Mutating a minibinder against a YbaB/EbfC family protein

The target was a YbaB/EbfC family nucleoid-associated protein from Streptosporangiaceae.

Target sequence: MGSEVRVHGQQFDPADISDQRIDELTRQGERVLAWLETAQPDLDQIVGAGEAAQGQVKATADVNGRVLGIGYGPRVTRMGSRELSEETLSAVRAACADAQRQTHELMRAAMPDFDPVEASEQFERLLANWT

Starting binder: SSEVEKYEMKLKKIVEESKDKEEFVERILDFIDELPDFSSGGVKEKLKIFVRELAKAPWPLLIEVAAAILLGFLSLLR

Folding the sequences together gives this model.
Amino acid sequence: MGSEVRVHGQQFDPADISDQRIDELTRQGERVLAWLETAQPDLDQIVGAGEAAQGQVKATADVNGRVLGIGYGPRVTRMGSRELSEETLSAVRAACADAQRQTHELMRAAMPDFDPVEASEQFERLLANWT
Amino acid sequence: SSEVEKYEMKLKKIVEESKDKEEFVERILDFIDELPDFSSGGVKEKLKIFVRELAKAPWPLLIEVAAAILLGFLSLLR
Repeated sequence: MGSEVRVHGQQFDPADISDQRIDELTRQGERVLAWLETAQPDLDQIVGAGEAAQGQVKATADVNGRVLGIGYGPRVTRMGSRELSEETLSAVRAACADAQRQTHELMRAAMPDFDPVEASEQFERLLANWT
Repeated sequence: SSEVEKYEMKLKKIVEESKDKEEFVERILDFIDELPDFSSGGVKEKLKIFVRELAKAPWPLLIEVAAAILLGFLSLLR
């Protein structure tokens, strides 16, 4: 069964396999850069939104993780300062995560063969195994 | 294998410690220089060009994509 590629050069040595993987990684990088050249206006328009404290704390952030706004509902005056600080940070983190989610959706639409969430999950698994 | 793990740990530290794009890019470029040569010539120079150009990406995406690509290249050193 010639289920492997039947091209005459199918006898790969380790250097040939490494060269193929290098070429694949290089092309992946080139696709990302090509996408970035045209994506800046769309990325600049993304606003992530986050909430905490049952909607009494709201935040917005851009794709770089800059906080664009924080809003408080009327019931925040019922919170102690420590709780309010914790909920504000939670809302901000949620806003940043939402901006990143929108970034991934934009990238996935433009590059269906590249999945930044899968790549990030692989990296996070590596980090989680380090103590 | 323990050599690759050393590089992976160093990459992890750069990701965890860098406070902005400029610091991240500078440290990643130095990290690339420390890597051994790959079987194909010019790989480290291409990686450095890639990282500099990727710096136009939003900060979290820069980290994710750079780390993913670099881990792919580190796997070739095993």

All structures and binding effects described here were predicted by a model, so experiments might show something different.

Round 1. E64I replaced a glutamate in the binder's fourth helix that hydrogen-bonded to target Q100 and H104 and rested against S120. Predicted affinity was lower, and the starting design remained the parent. The isoleucine lay against target P116 and S120, but a hydrocarbon side chain cannot form hydrogen bonds, and the new packing probably did not make up for their loss.

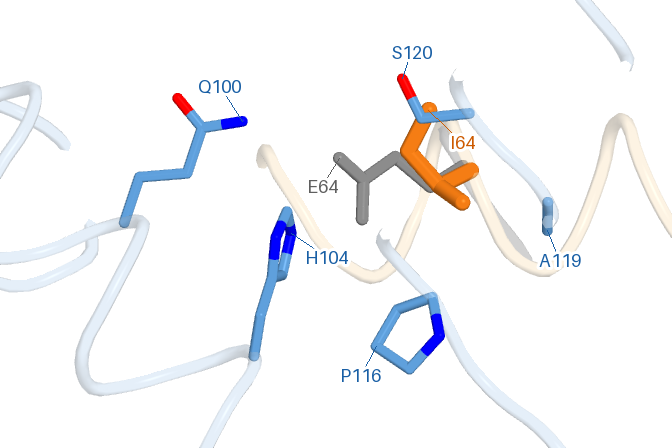
E64I, with the old side chain in gray, the new one in orange, and target Q100, H104, P116, A119 and S120 in blue. Dashes in these pictures mark polar contacts in a single prediction; the text follows the consensus of the predictions, so the two can differ.

Round 2. M9K+A68S+F73M changed a first-helix methionine that grazed target W130 and two fourth-helix residues: A68, against target A119, and F73, against target I22 and L25. The modelled interaction got much weaker, and the set was dropped. K9 found no lasting partner, S68 stayed on target A119, and M73 kept only target L25, while binder E8 lost target L126 and W130. Reduced packing may have contributed, but no single mutation could be blamed.

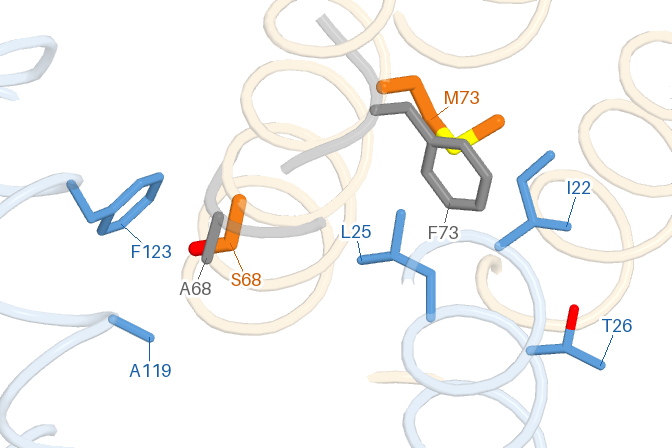
F73M and A68S beside target I22, L25, T26, A119 and F123.

Round 3. E53K reversed the charge of a third-helix residue lying against target L33. Predicted affinity was about the same, so the parent stayed. The lysine also lay against L33, suggesting that this contact used the aliphatic stem common to both side chains and depended little on the charged tip.

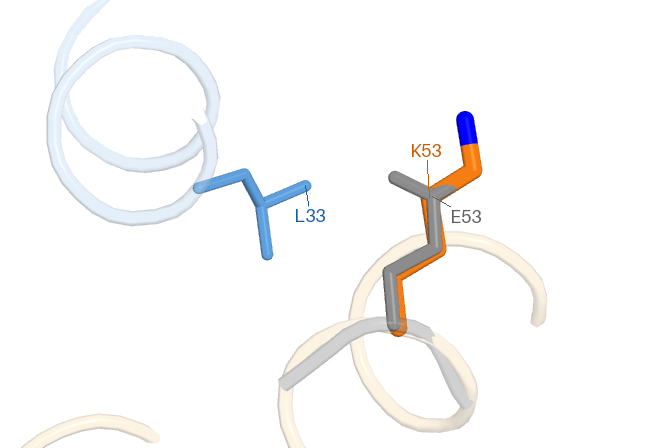
E53K next to target L33.

Round 4. F50N put a small amide in place of a third-helix aromatic ring that covered target G29 and L33. The predicted effect was strongly negative, and F50 was retained. The asparagine reached only target L33, and binder A68 lost target A119. A polar group was probably a poor match for this nonpolar patch, where it would shed water without gaining a hydrogen-bond partner.

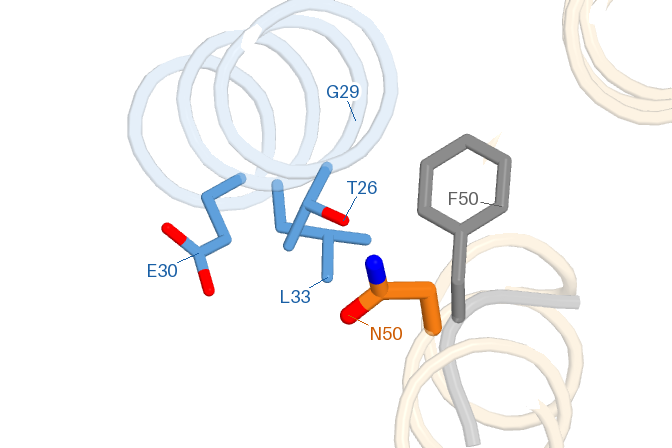
F50N with target T26, G29, E30 and L33.

Round 5. S40K+E64I altered a loop serine hydrogen-bonded to target D19 and the glutamate bonded to target Q100 and H104. The pair was predicted to weaken binding and was not kept. K40 formed a salt bridge with target D23 and touched D19 and I22, while I64 sat against target H104, P116 and S120. The result resembled E64I alone, so the salt bridge apparently could not compensate for removing the glutamate.

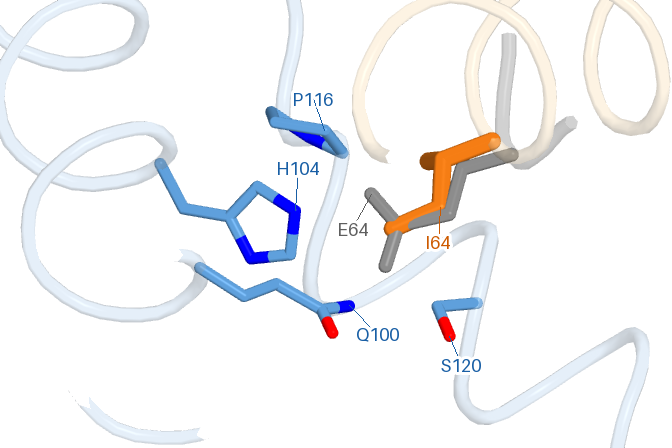
E64I among target Q100, H104, P116 and S120.

Round 6. I69H changed a fourth-helix isoleucine that only skimmed target L25, Q28 and G29. This design was predicted to bind more tightly and became the parent. The histidine settled against target L25. Elsewhere, binder K12 took over from E8 in touching target L126, and binder V65 lost target F114. The flat ring may have fitted against L25 better than the branched isoleucine had.

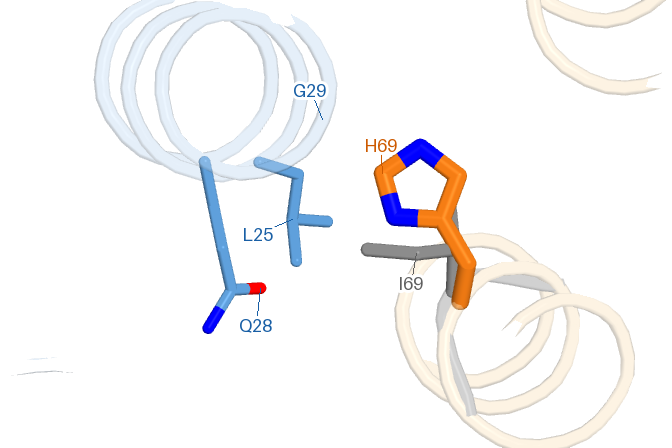
I69H facing target L25, Q28 and G29.

Round 7. S39P replaced another loop serine that hydrogen-bonded to target D19. The predicted effect was roughly neutral, and the mutation was not adopted in this round. The proline lost that bond and only brushed target S18 and I22. Either the bond was worth little, as is common where water competes, or a stiffer loop offset its loss.

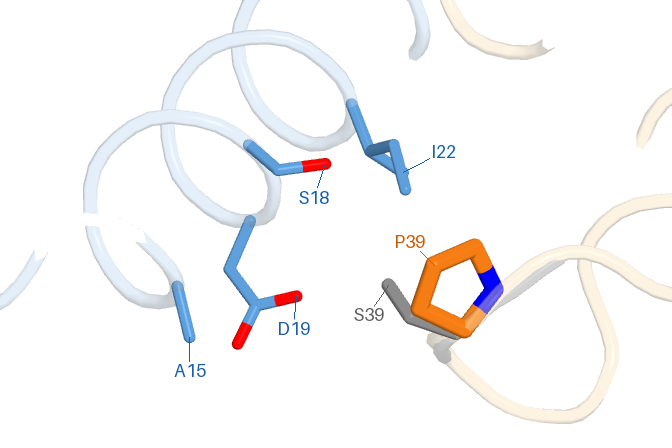
S39P near target A15, S18, D19 and I22.

Round 8. W59Y+P60K+L61S rewrote the start of the fourth helix. The backbone of W59 had hydrogen-bonded to target N64, P60 had touched the same residue, and L61 had nestled among target W35, T103 and M107. Predicted affinity was far lower, and the parent stood. Y59 formed hydrogen bonds to target D44 and the Q40 backbone, and the K60 backbone bonded to target N64. However, S61 hardly reached the target, and binder P58 lost target L43 and V63. Lost hydrophobic packing plausibly outweighed the new polar contacts, though the mutations were not tested separately.

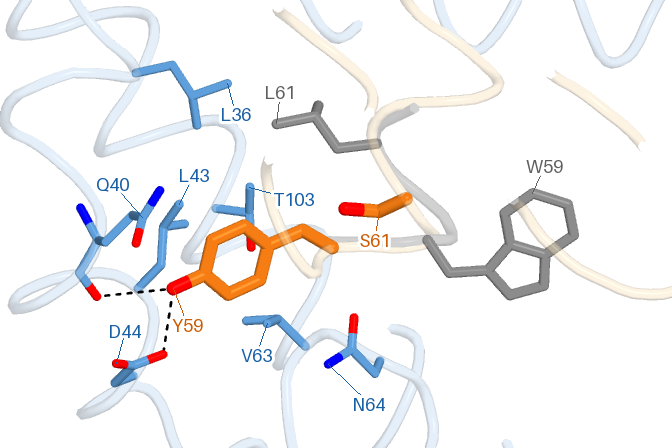
W59Y and L61S with target Q40, L43, D44, V63, N64 and T103.

Round 9. K12R+P60I+E64Y changed a first-helix lysine lying along target L126, L127 and W130, the proline beside target N64, and the glutamate, which in this parent bonded to target Q100, H104 and S120. The variant was predicted to bind much more weakly and was discarded. R12 merely grazed target R125, I60 moved onto target Q100, T103 and H104, and Y64 met target M107 and L127. Binder W59 also lost its backbone bond to target N64. Such different partners suggested that the binder had shifted on the target.

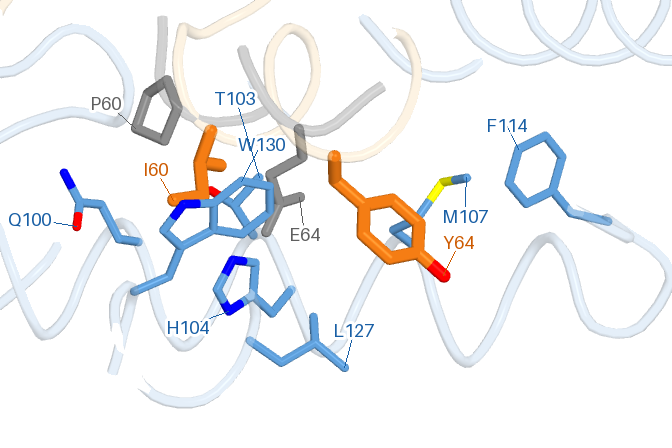
E64Y and P60I with target Q100, T103, H104, M107 and L127.

Round 10. P60S changed only the proline that touched target N64. The modelled interaction got weaker, so the proline stayed. The serine contacted target Q100 instead, the W59 backbone bond to target N64 disappeared, and binder I63 and H69 lost target F123 and L25, respectively. Proline restricts the backbone and suits the first turn of a helix, so it may have held this segment in register.

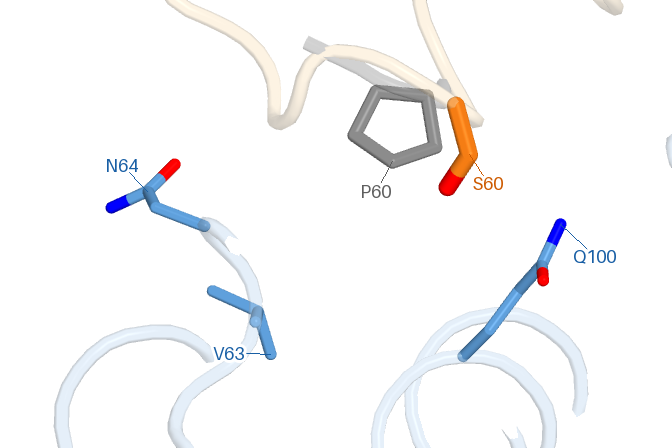
P60S beside target V63, N64 and Q100.

Round 11. I63Q+E64I altered neighbours in the fourth helix, the isoleucine against target F123 and the glutamate bonded to target Q100, H104 and S120. The predicted effect was negative, and the parent was unchanged. Q63 had no consistent contact, while I64 lay against target P116, A119 and S120. The missing glutamate hydrogen bonds were again a likely cause, leaving the effect of I63Q uncertain.

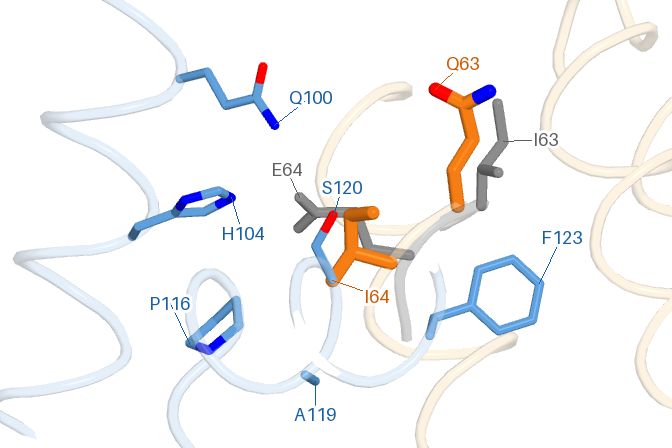
E64I and I63Q with target Q100, H104, P116, A119, S120 and F123.

Round 12. S39P+I63Q+L76I changed the serine bonded to target D19, the isoleucine on target F123, and a leucine near the binder's C-terminus that touched target R21 and I22. Predicted affinity was higher, and all three joined I69H in the new parent. P39 only brushed target I22, Q63 held on to target F123 this time, and I76 kept the leucine's partners. Binder V15 also gained target L127. These small changes did not clearly explain the gain, and although S39P alone had been neutral, the credit could not be assigned.

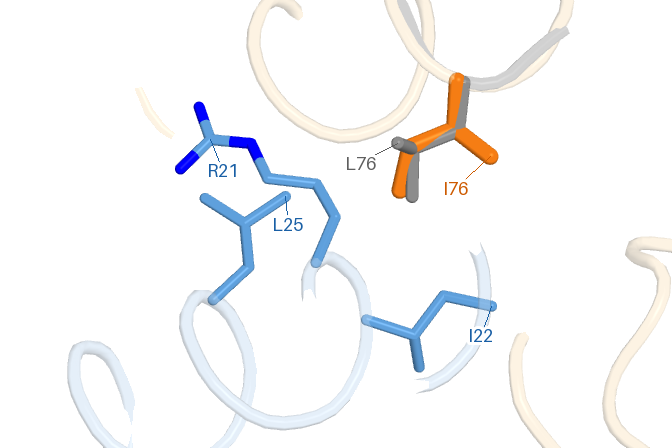
L76I next to target R21, I22 and L25.

Round 13. S40N+F50V replaced the remaining serine bonded to target D19 and the ring over target G29 and L33. The modelled interaction was about as strong as before, and the parent was kept. N40 preserved the bond to target D19, V50 touched only target L33, and binder E5 gained target W130. Valine gave up target G29 just as asparagine had in round 4, so nonpolar character probably mattered more at position 50 than that contact did, although S40N could have masked a cost.

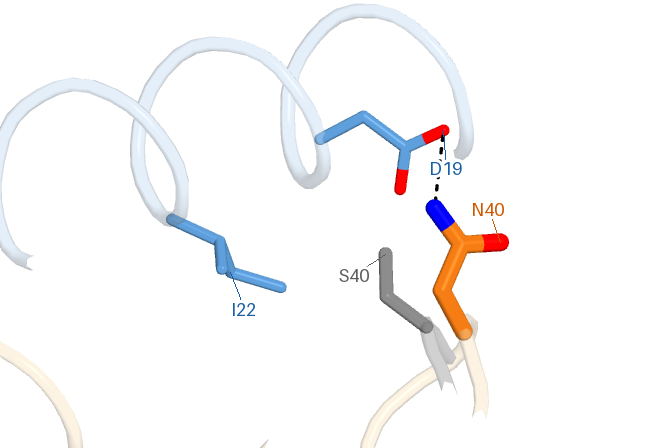
S40N with target D19 and I22.

Round 14. E64I was tried alone on the current parent, where the glutamate bonded to target Q100, H104 and S120 and also leaned on F123. It was predicted to weaken binding greatly and was rejected. The isoleucine touched target H104, P116, A119, S120 and F123, while binder P60 lost target N64 and binder Q63 lost target F123. Even broad packing seemed unable to replace the hydrogen-bond network.

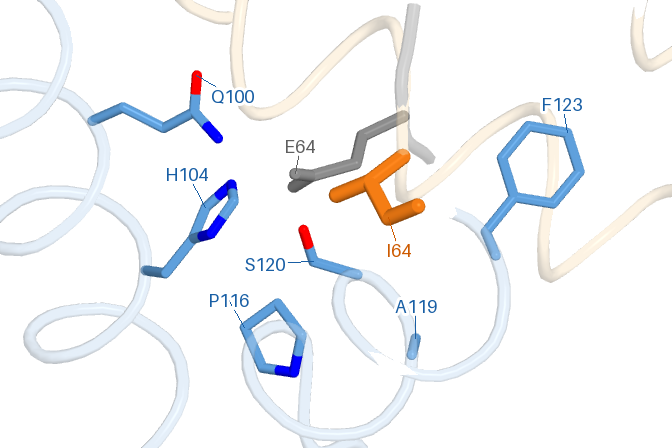
E64I surrounded by target Q100, H104, P116, A119, S120 and F123.

Round 15. E64Y put an aromatic side chain in place of the same glutamate, the partner of target Q100, H104 and S120. Predicted affinity was much lower, and E64 stayed. The tyrosine rested on target S120 and F123 but made none of the hydrogen bonds. Its hydroxyl, at the end of a bulky ring, probably could not mimic the geometry or charge of a carboxylate.

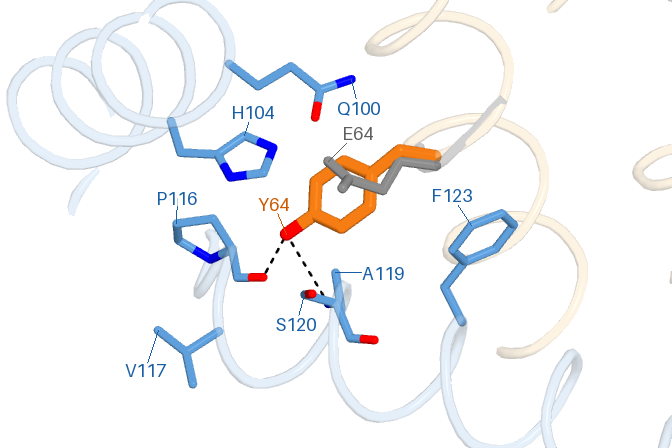
E64Y with target Q100, H104, S120 and F123.

Round 16. E8V+K12Y+F73E touched two separate parts of the interface. E8 had contacted target W130, K12 had lain along target L126 and W130 while bonding to the L127 backbone, and F73 had covered target L25. The predicted effect was strongly negative, and the set was dropped. The binder could no longer be placed reliably on the target, so there were no new contacts to interpret. A charge facing target L25 and the loss of the lysine's bond were both possible causes.

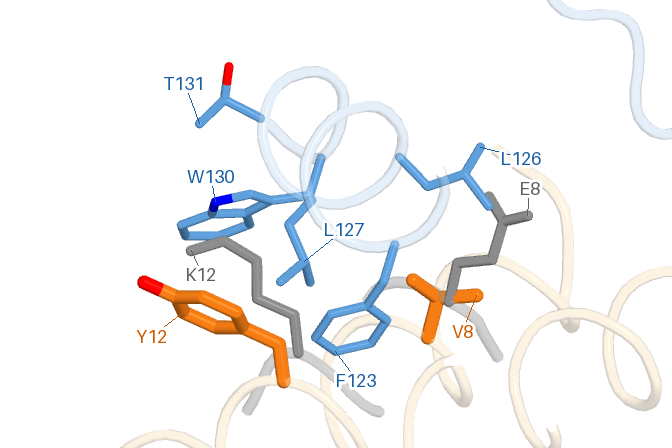
K12Y and E8V with target F123, L126, L127, W130 and T131.

Round 17. L54M+A68S changed a third-helix leucine in only faint contact with target V32, L33 and L36, and the alanine against target A119. The pair was predicted to strengthen binding and was carried forward. M54 settled onto target L33, and S68 kept target A119 while adding a hydrogen bond to target Q122. Binder E5 also gained a hydrogen bond and packing with target W130. Flexible methionine may have reached the surface more easily, and serine offered a hydroxyl with little added bulk. Neither was tested alone, and A68S had also been part of the unfavorable set in round 2.

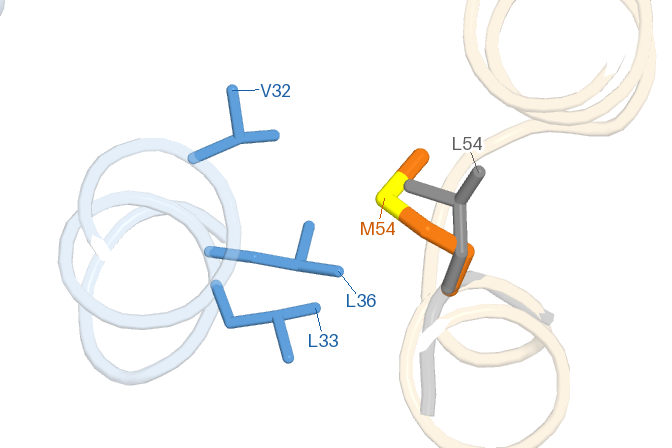
L54M facing target V32, L33 and L36.

The best design overall came from round 17 and carried S39P+L54M+I63Q+A68S+I69H+L76I. Its interface was modelled with confidence, and its predicted affinity was far higher than that of the starting binder.

Final binder: SSEVEKYEMKLKKIVEESKDKEEFVERILDFIDELPDFPSGGVKEKLKIFVREMAKAPWPLLQEVAASHLLGFLSILR

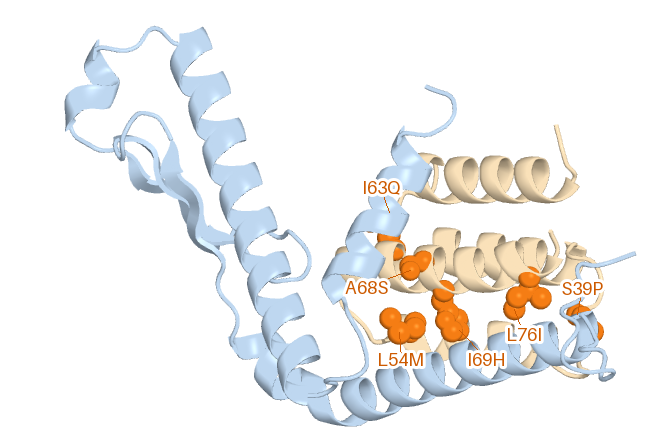
The whole final complex, with the target in pale blue, the binder in pale orange, and side chains that differ from the start as orange spheres.

Against this target, the predictions favored a largely hydrophobic interface with a polar anchor at binder position 64. Glutamate there bonded to target Q100, H104 and S120, and every design with isoleucine or tyrosine in its place had lower predicted affinity. Single mutations also supported proline at 60, beside target N64, and histidine at 69, against target L25. Position 50 appeared to need a nonpolar side chain over target L33, whereas position 53 accepted either charge and position 39 could give up its hydrogen bond.

Less certainly, because the evidence came from combined mutations, the predictions favored keeping binder L61 against target W35, T103 and M107, binder F73 on target L25, and binder K12 along target L126, L127 and W130. Binder M54 with S68, and P39 with Q63 and I76, were favored as groups. The predictions argued against putting polar or charged side chains at binder positions 50, 61 and 73, disturbing the start of the fourth helix, and trading the hydrogen bonds of E64 for extra packing.